Engineer: The target is a GNAT-family N-acetylglutamate synthase from Thermoactinomycetaceae, possibly one domain of it: MYSVRQANTKDRETIVRLLRQASVSDWGVECHPENFLMVDDCRSHQSVGTVGLEVYGTKGVLRSFVLEKRFRNAKSILELIGVILSHVQRSSLQEIYLITGINPDIFQVFGFEPLDWESLPEEIRSSAQNRNVGPQEGIPMIYRCGNNSSTKIEWDSKKV

The starting design is a 63-residue minibinder: MDREIARQRRLIEELRRAGFSSEALYFFEQRLLRAVERSRGDPRVFRREARNLESVIRMLRNQ

The predicted pose of the binder on its target:
């Protein structure tokens, strides 16, 4: 069982270690650790992964999702994406973006949908370009928060 | 259409028995409900809309 929390200054060393083990830049961790989420194992209280969440008003960007090596399998990745989204969905954000270089089906099954590079909000596109991330490096995707429509869509098991 | 929905429900139940949390299962179930809604009773549309869930399940079975 896993929990998600916003990182604080005490998490800097752990975040840097996780990012470096995955060969991901640790830029921004020293100055803004609060822009990261920590994923903790509830039983051991050890952090098993981290993801960056950059906030632009009501929009968020997930990036730099890294896990401890023993959790880099499909089941754990899917489980942790679900836990992260459950956490983020409780925030004030209306839209969550990411740019994926891996199989987009992993994110589409959670409700992300692809969008054109030109459709990224300007601040998000500029941030990605400053990190040398463009259309050739990944597919932009959007998740729209605030799923109140689900209260009107009941699963009718009697019709199966 | 009903057989196709039932098949997807069985796949989600397989994931539940494999120990996925309620947090992750919520999204898989929402994806299925969305596929039902978008299909509007057309099984071809449903199969297209449900393809992402099947792709993920195949990925899990191959590990």
């Amino acid at each position: 069982m896993y929990s998600v929390r916003q990182a604080n200054t005490k998490d800097r060393e752990t975040i840097v270690r996780l990012l470096r083990q995955a060969s991901v830049s640790d830029w921004g961790v020293e100055c803004h650790p609060e822009n990261f989420l920590m994923v903790d194992d509830c039983r051991s209280h050890q952090s098993v992964g981290t993801v960056g969440l950059e906030v632009y008003g009501t929009k968020g960007v997930l990036r730099s999702f890294v896990l401890e090596k023993r959790f880099r399998n499909a089941k754990s990745i899917l489980e942790l994406i679900g836990v992260i989204l459950s956490h983020v969905q409780r925030s004030s954000l209306q839209e969550i973006y990411l740019i994926t270089g891996i199989n987009p089906d992993i994110f589409q099954v959670f409700g992300f949908e692809p969008l054109d590079w030109e459709s990224l909000p300007e601040e998000i596109r500029s941030s990605a370009q400053n990190r040398n991330v463009g259309p050739q490096e990944g597919i932009p995707m959007i998740y729209r928060c605030g799923n109140n429509s689900s209260t009107k869509i009941e699963w009718d098991s009697k019709k199966v | 259409m009903d057989r196709e929905i039932a098949r997807q429900r069985r796949l989600i139940e397989e994931l539940r028995r494999a120990g996925f949390s309620s947090e992750a299962l919520y999204f898989f179930e929402q994806r299925l409900l969305r596929a039902v809604e978008r299909s509007r009773g057309d099984p071809r549309v449903f199969r297209r809309e449900a393809r992402n869930l099947e792709s993920v399940i195949r990925m899990l079975r191959n590990q």

Where does it sit?

Analyst: Mainly against two helical stretches of the target, A74 to S86 and D105 to F110. Binder F20, F27, F28, V56 and L60 cover largely hydrophobic surface there, while S21, N52 and S55 supply hydrogen bonds. Every residue we discuss numbered above 63 is the target's, and the rest are the binder's. All structures and outcomes here are computed, not measured. Each candidate is compared with the parent, the best design so far.

Engineer: Evaluate F20K/S21V: better binder, worse binder, or equivalent?

Analyst: A far worse binder, by prediction, with no reliable placement on the target. In the parent's loop, F20 rests on K75, L78 and E79, and S21 hydrogen-bonds to E79. Losing the ring or the hydroxyl could each matter.

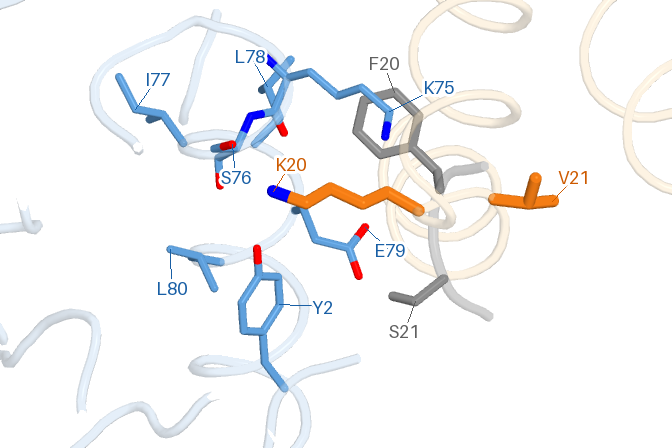
F20K/S21V overlaid on the parent's pose near K75, L78 and E79, with old side chains gray, new ones orange and target residues blue. In every panel, a dashed line is a polar contact in that particular model; the text follows the consensus of the predictions, so the two can differ.

Engineer: Characterise the effect of D2N/Q63F on binding.

Analyst: Strongly unfavourable in the model. N2 reaches V160, but F63 gives up the terminal glutamine's contacts with N73 and A74, and S21 loses a hydrogen bond to E79. Neither edit can be blamed alone.

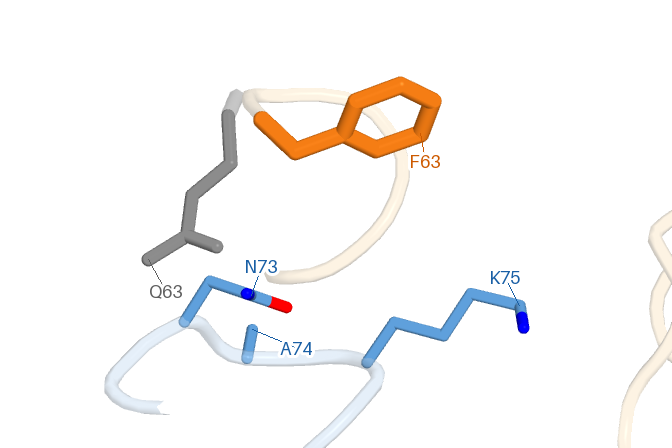
Q63F beside target N73, A74 and K75.

Engineer: Say whether M59L raises binding.

Analyst: It doesn't; it lowers predicted binding. This helix 3 residue moves from I106 to L78 and V109, and the binder shifts, taking F28 and R31 off V109. Branched leucine may fit less easily than flexible methionine, despite new polar contacts elsewhere.

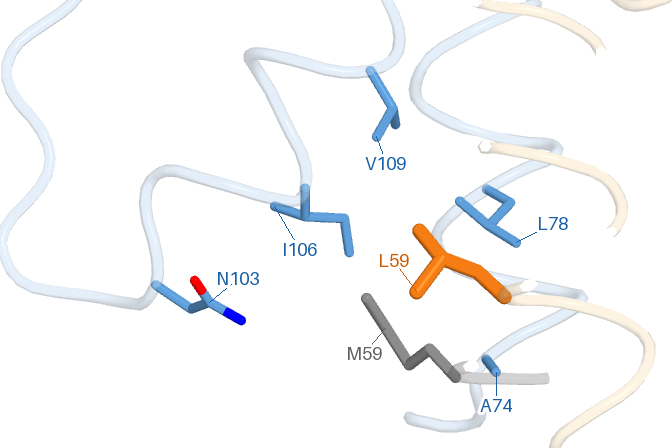
M59L among target L78, I106 and V109.

Engineer: What happens to binding with E37Y/L53F?

Analyst: Predicted binding gets much weaker, and no dependable pose emerges. E37 in helix 2 has no stable contact, whereas L53 in helix 3 sits against V109. A ring may crowd that spot, though the edit isn't tested alone.

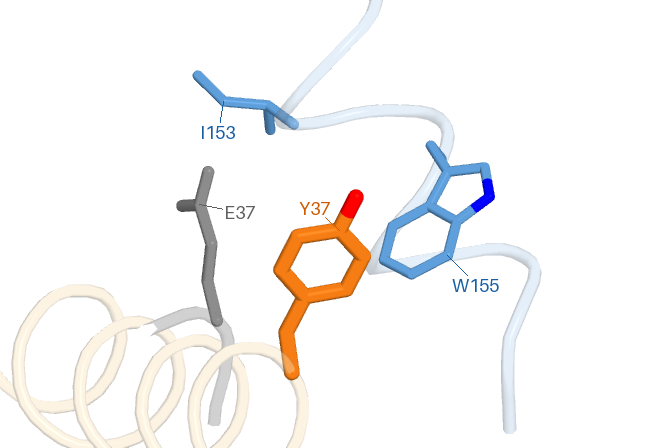
E37Y near target I153 and W155.

Engineer: What is the expected outcome of D2G/E37R?

Analyst: Probably diminished binding. Neither position holds a lasting target contact before or after, so the contacts don't explain it.

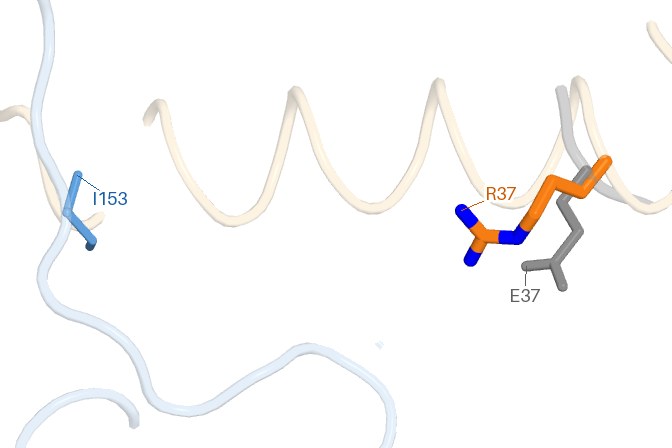
E37R near target I153.

Engineer: Is binding worse or better with S21Y?

Analyst: Worse, as modelled. Tyrosine keeps the backbone hydrogen bond to E79 and leans on E79 and V83, but serine's side-chain bond goes. F27, N52 and S55 also lose contacts, suggesting that the added bulk disturbs the wider fit.

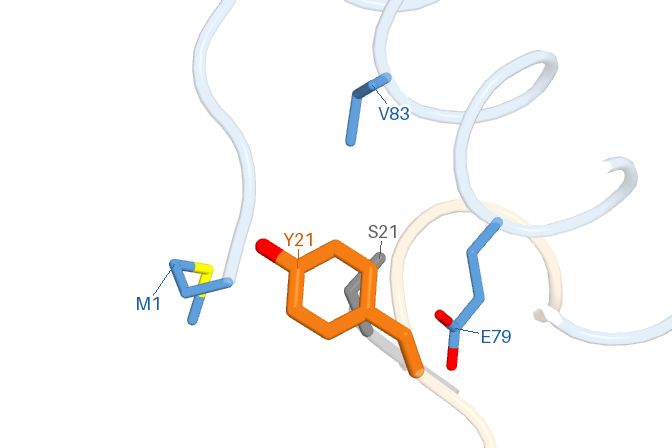
S21Y beside target E79 and V83.

Engineer: Evaluate F28L/Q30Y: better, worse, or equivalent?

Analyst: Predicted to be far worse, with no trustworthy docking. In the parent's helix 2, F28 covers V109 and F110, while Q30 has no consistent partner. Leucine may cover that patch less well, but the tyrosine could also be responsible.

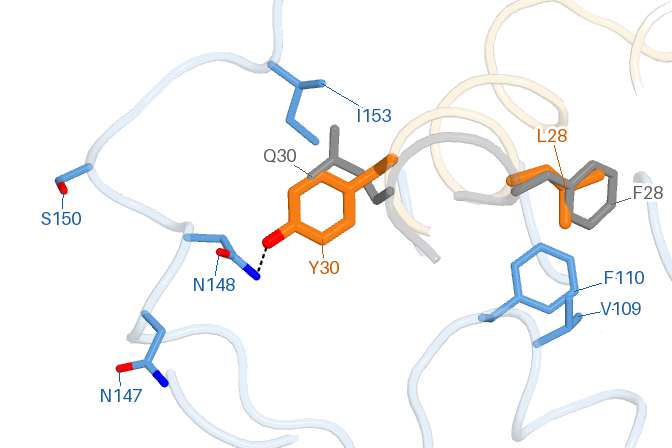
F28L/Q30Y with target V109, F110 and N148.

Engineer: Characterise the effect of I5P/R31K.

Analyst: Strongly unfavourable for computed binding. R31 lies against V109, but K31 only grazes F110 and Y143. The binder shifts, and F20, F27 and F28 each lose a contact. Proline may also distort helix 1, where I5 only brushes the target.

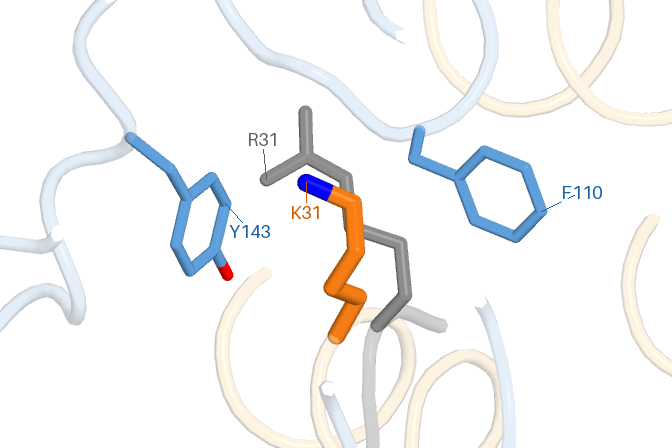
R31K near target F110 and Y143, with the parent overlaid on the candidate's pose.

Engineer: Say whether R9H/A24K raises binding.

Analyst: It doesn't; predicted binding falls sharply and the pose is unresolved. The parent's R9, in helix 1, lies along W155, S157 and V160, while A24, in helix 2, sits close to L78, E79 and G82. Histidine may lack the reach, or lysine the room.

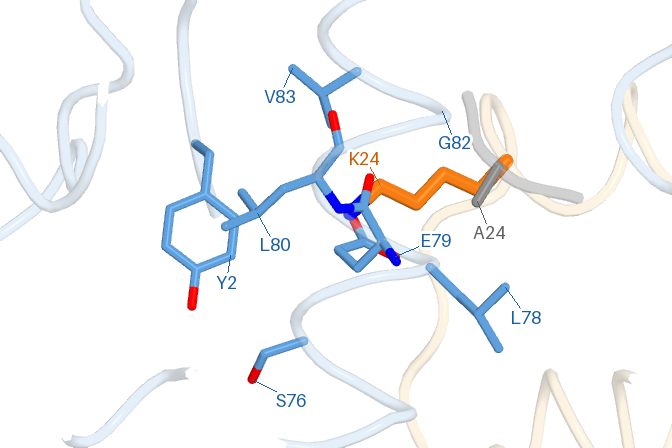
A24K overlaid on the parent's pose near target L78, E79 and G82.

Engineer: What happens to binding if we go with N52P?

Analyst: It improves in the prediction, and this becomes the parent. In helix 3, asparagine's hydrogen bonds to D105 and Q108 give way to proline resting against both and V109. A24 also meets F110, while S21 loses its side-chain bond to E79. A compact nonpolar ring apparently offers more here than polar pairing.

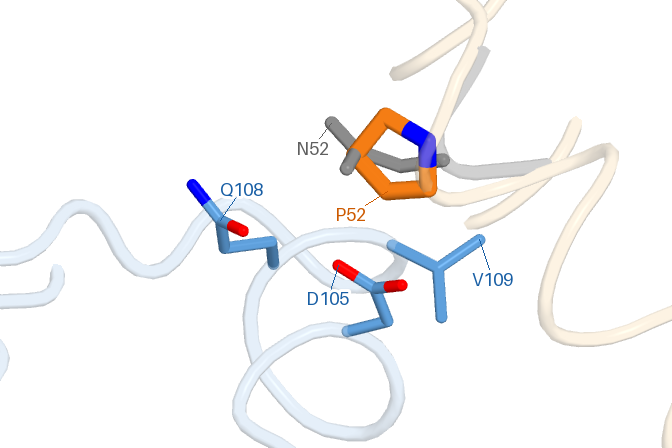
N52P against target D105, Q108 and V109.

Engineer: What is the expected outcome of F27R?

Analyst: Probably much diminished binding. From helix 2, F27 spans G82, L85, S86, Q89, F110 and Y143. Arginine still touches L85 and F110 and hydrogen-bonds to S86, Q89 and Y143. Those bonds seemingly cannot repay losing the ring and placing a charge against hydrophobic surface.

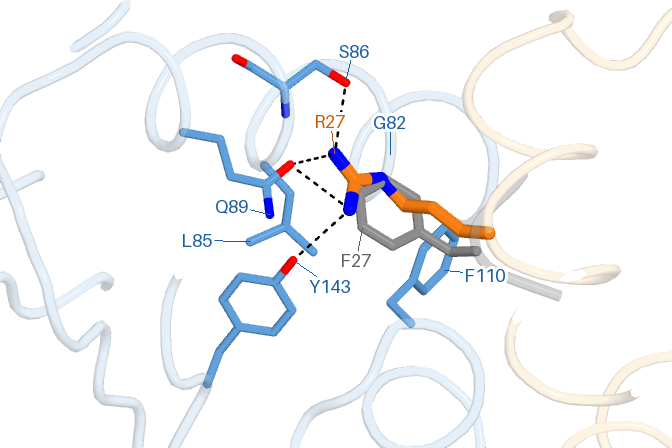
F27R among target L85, S86, Q89, F110 and Y143.

Engineer: Is binding worse or better with L33K/L60V?

Analyst: Far worse, by prediction, with no convincing pose. L33 in helix 2 has no regular contact in this parent, but L60 in helix 3 meets A74, K75 and L78. Valine may be too short for them, although the lysine's share is unknown.

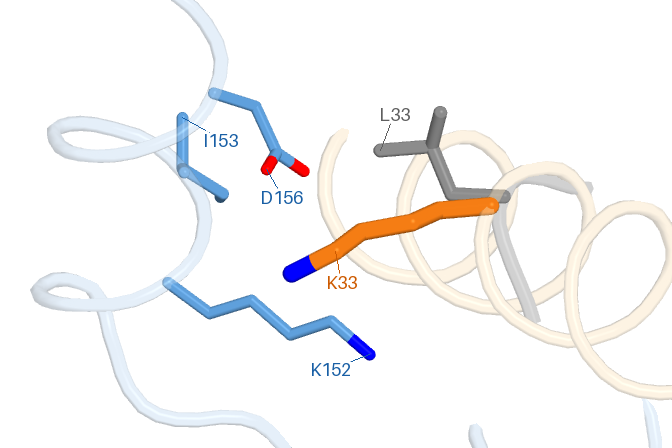
L33K overlaid on the parent's pose near target K152, I153 and D156.

Engineer: Evaluate P52L: better, worse, or equivalent?

Analyst: A worse binder in the model. Leucine touches the same D105, Q108 and V109, but neighbouring L53 comes off V109. Proline's advantage therefore seems to involve its shape or backbone constraint, beyond being nonpolar.

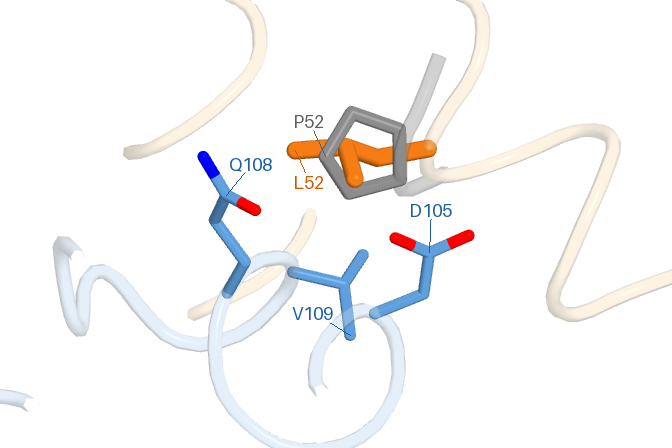
P52L against target D105, Q108 and V109.

Engineer: Characterise the effect of S21P/P52L.

Analyst: Strongly unfavourable, as computed. L52 keeps proline's partners, but S55 stops resting on D105. P21 still touches E79 but has no backbone NH to donate, and that hydrogen bond disappears. The drop exceeds that of P52L alone, suggesting that S21P adds a cost.

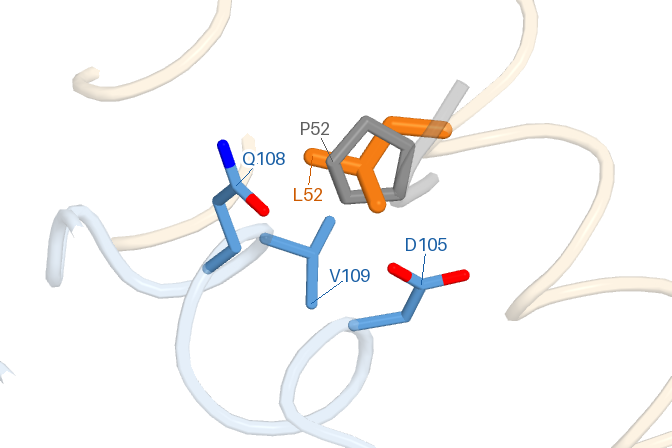
P52L in this paired edit, beside target D105, Q108 and V109.

Engineer: Say whether F28L/R31D raises binding.

Analyst: It doesn't; modelled binding drops steeply. L28 keeps V109 but loses F110. D31 also keeps V109, but an acid cannot maintain this parent's salt bridge from R31 to E113 and may repel it. Either change could hurt.

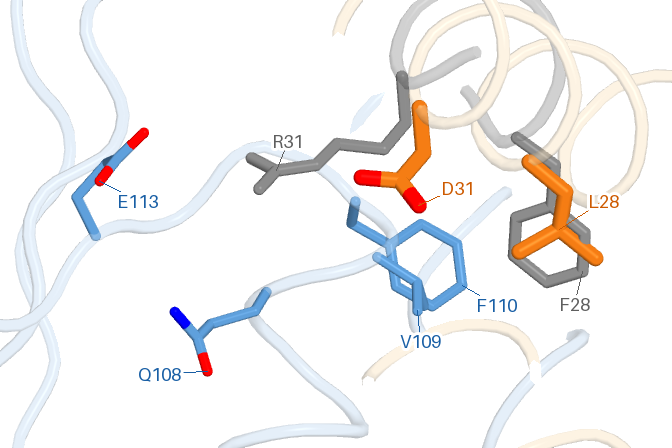
F28L/R31D near target V109, F110 and E113.

Engineer: What happens to binding with E23L/F28M?

Analyst: Predicted binding improves, giving a new parent that retains P52. In helix 2, L23 touches V83 and S86, where glutamate touched G82 and V83, plausibly a better match for nonpolar V83. M28 keeps both V109 and F110. S21 regains its side-chain bond to E79, and R31 bonds to the Q108 backbone. The credit belongs to the pair.

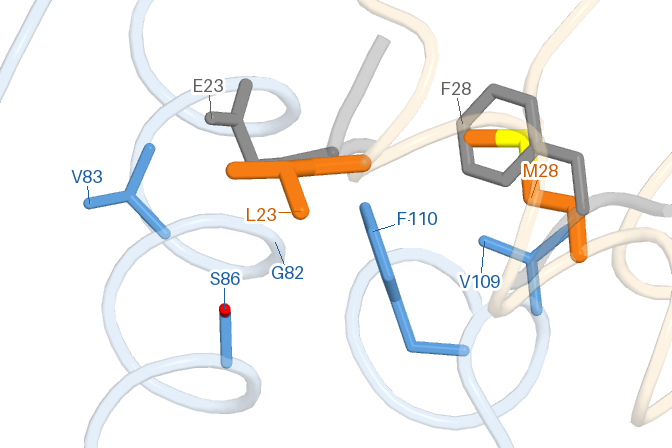
E23L/F28M with target V83, S86, V109 and F110.

Engineer: What is the expected outcome of A24V/R31H?

Analyst: Probably improved binding, so both edits are kept. V24 rests on E79, where alanine touched F110. H31 keeps only V109, giving up Q108, G111 and the E113 salt bridge. F27 also loses contacts, while P52 gains packing on D105 and S55 bonds to N103. The fit may be tighter around helix 3, but the contacts don't clearly explain the gain or separate the edits.

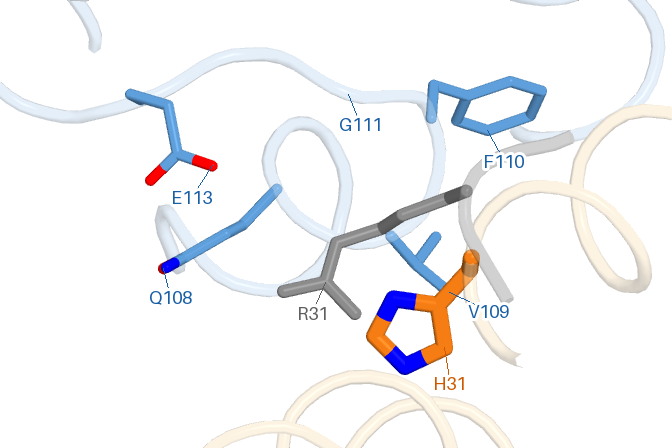
R31H near target Q108, V109 and E113.

Engineer: Which design is best overall?

Analyst: That one, carrying E23L/A24V/F28M/R31H/N52P: MDREIARQRRLIEELRRAGFSSLVLYFMEQHLLRAVERSRGDPRVFRREARPLESVIRMLRNQ

It is predicted to bind far better than the start, with a confidently modelled interface.

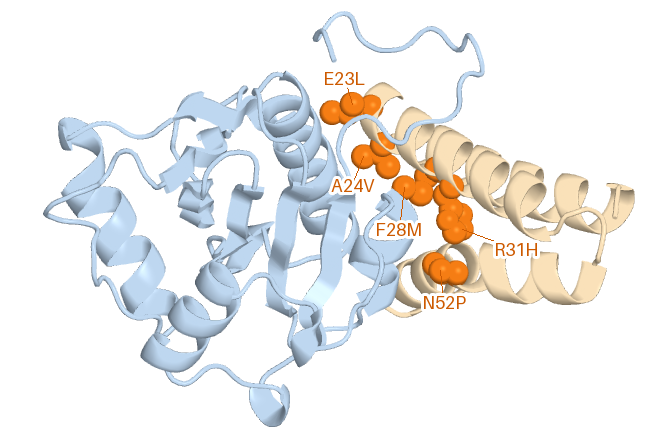
The final complex, with the target pale blue, the binder pale orange and side chains that differ from the start as orange spheres.

Engineer: So what does this target want from a binder?

Analyst: The predictions favor a largely nonpolar face across its two helical stretches. Binder F27 covers G82, L85 and F110, while F20, V56 and L60 gather on L78. M28, P52 and L53 meet V109, and M59 reaches I106. Single edits support an aromatic ring at 27, proline at 52, methionine over leucine at 59 and small serine over tyrosine at 21. Leucine at 23 with methionine at 28, and valine at 24 with histidine at 31, are supported only as pairs.

Polar contacts border that face: S21 to E79, S55 to N103 and D105, R51 to D105, R38 to E113 and Q63 to the A74 backbone. The predictions argue against arginine at 27, leucine at 52 and proline at 21. Lysine at 20 or 24, leucine at 28, aspartate at 31, phenylalanine at 53 and valine at 60 are suspect, though each appears only alongside another edit. Added hydrogen bonds alone do not signal stronger predicted binding; close nonpolar fit appears to matter more.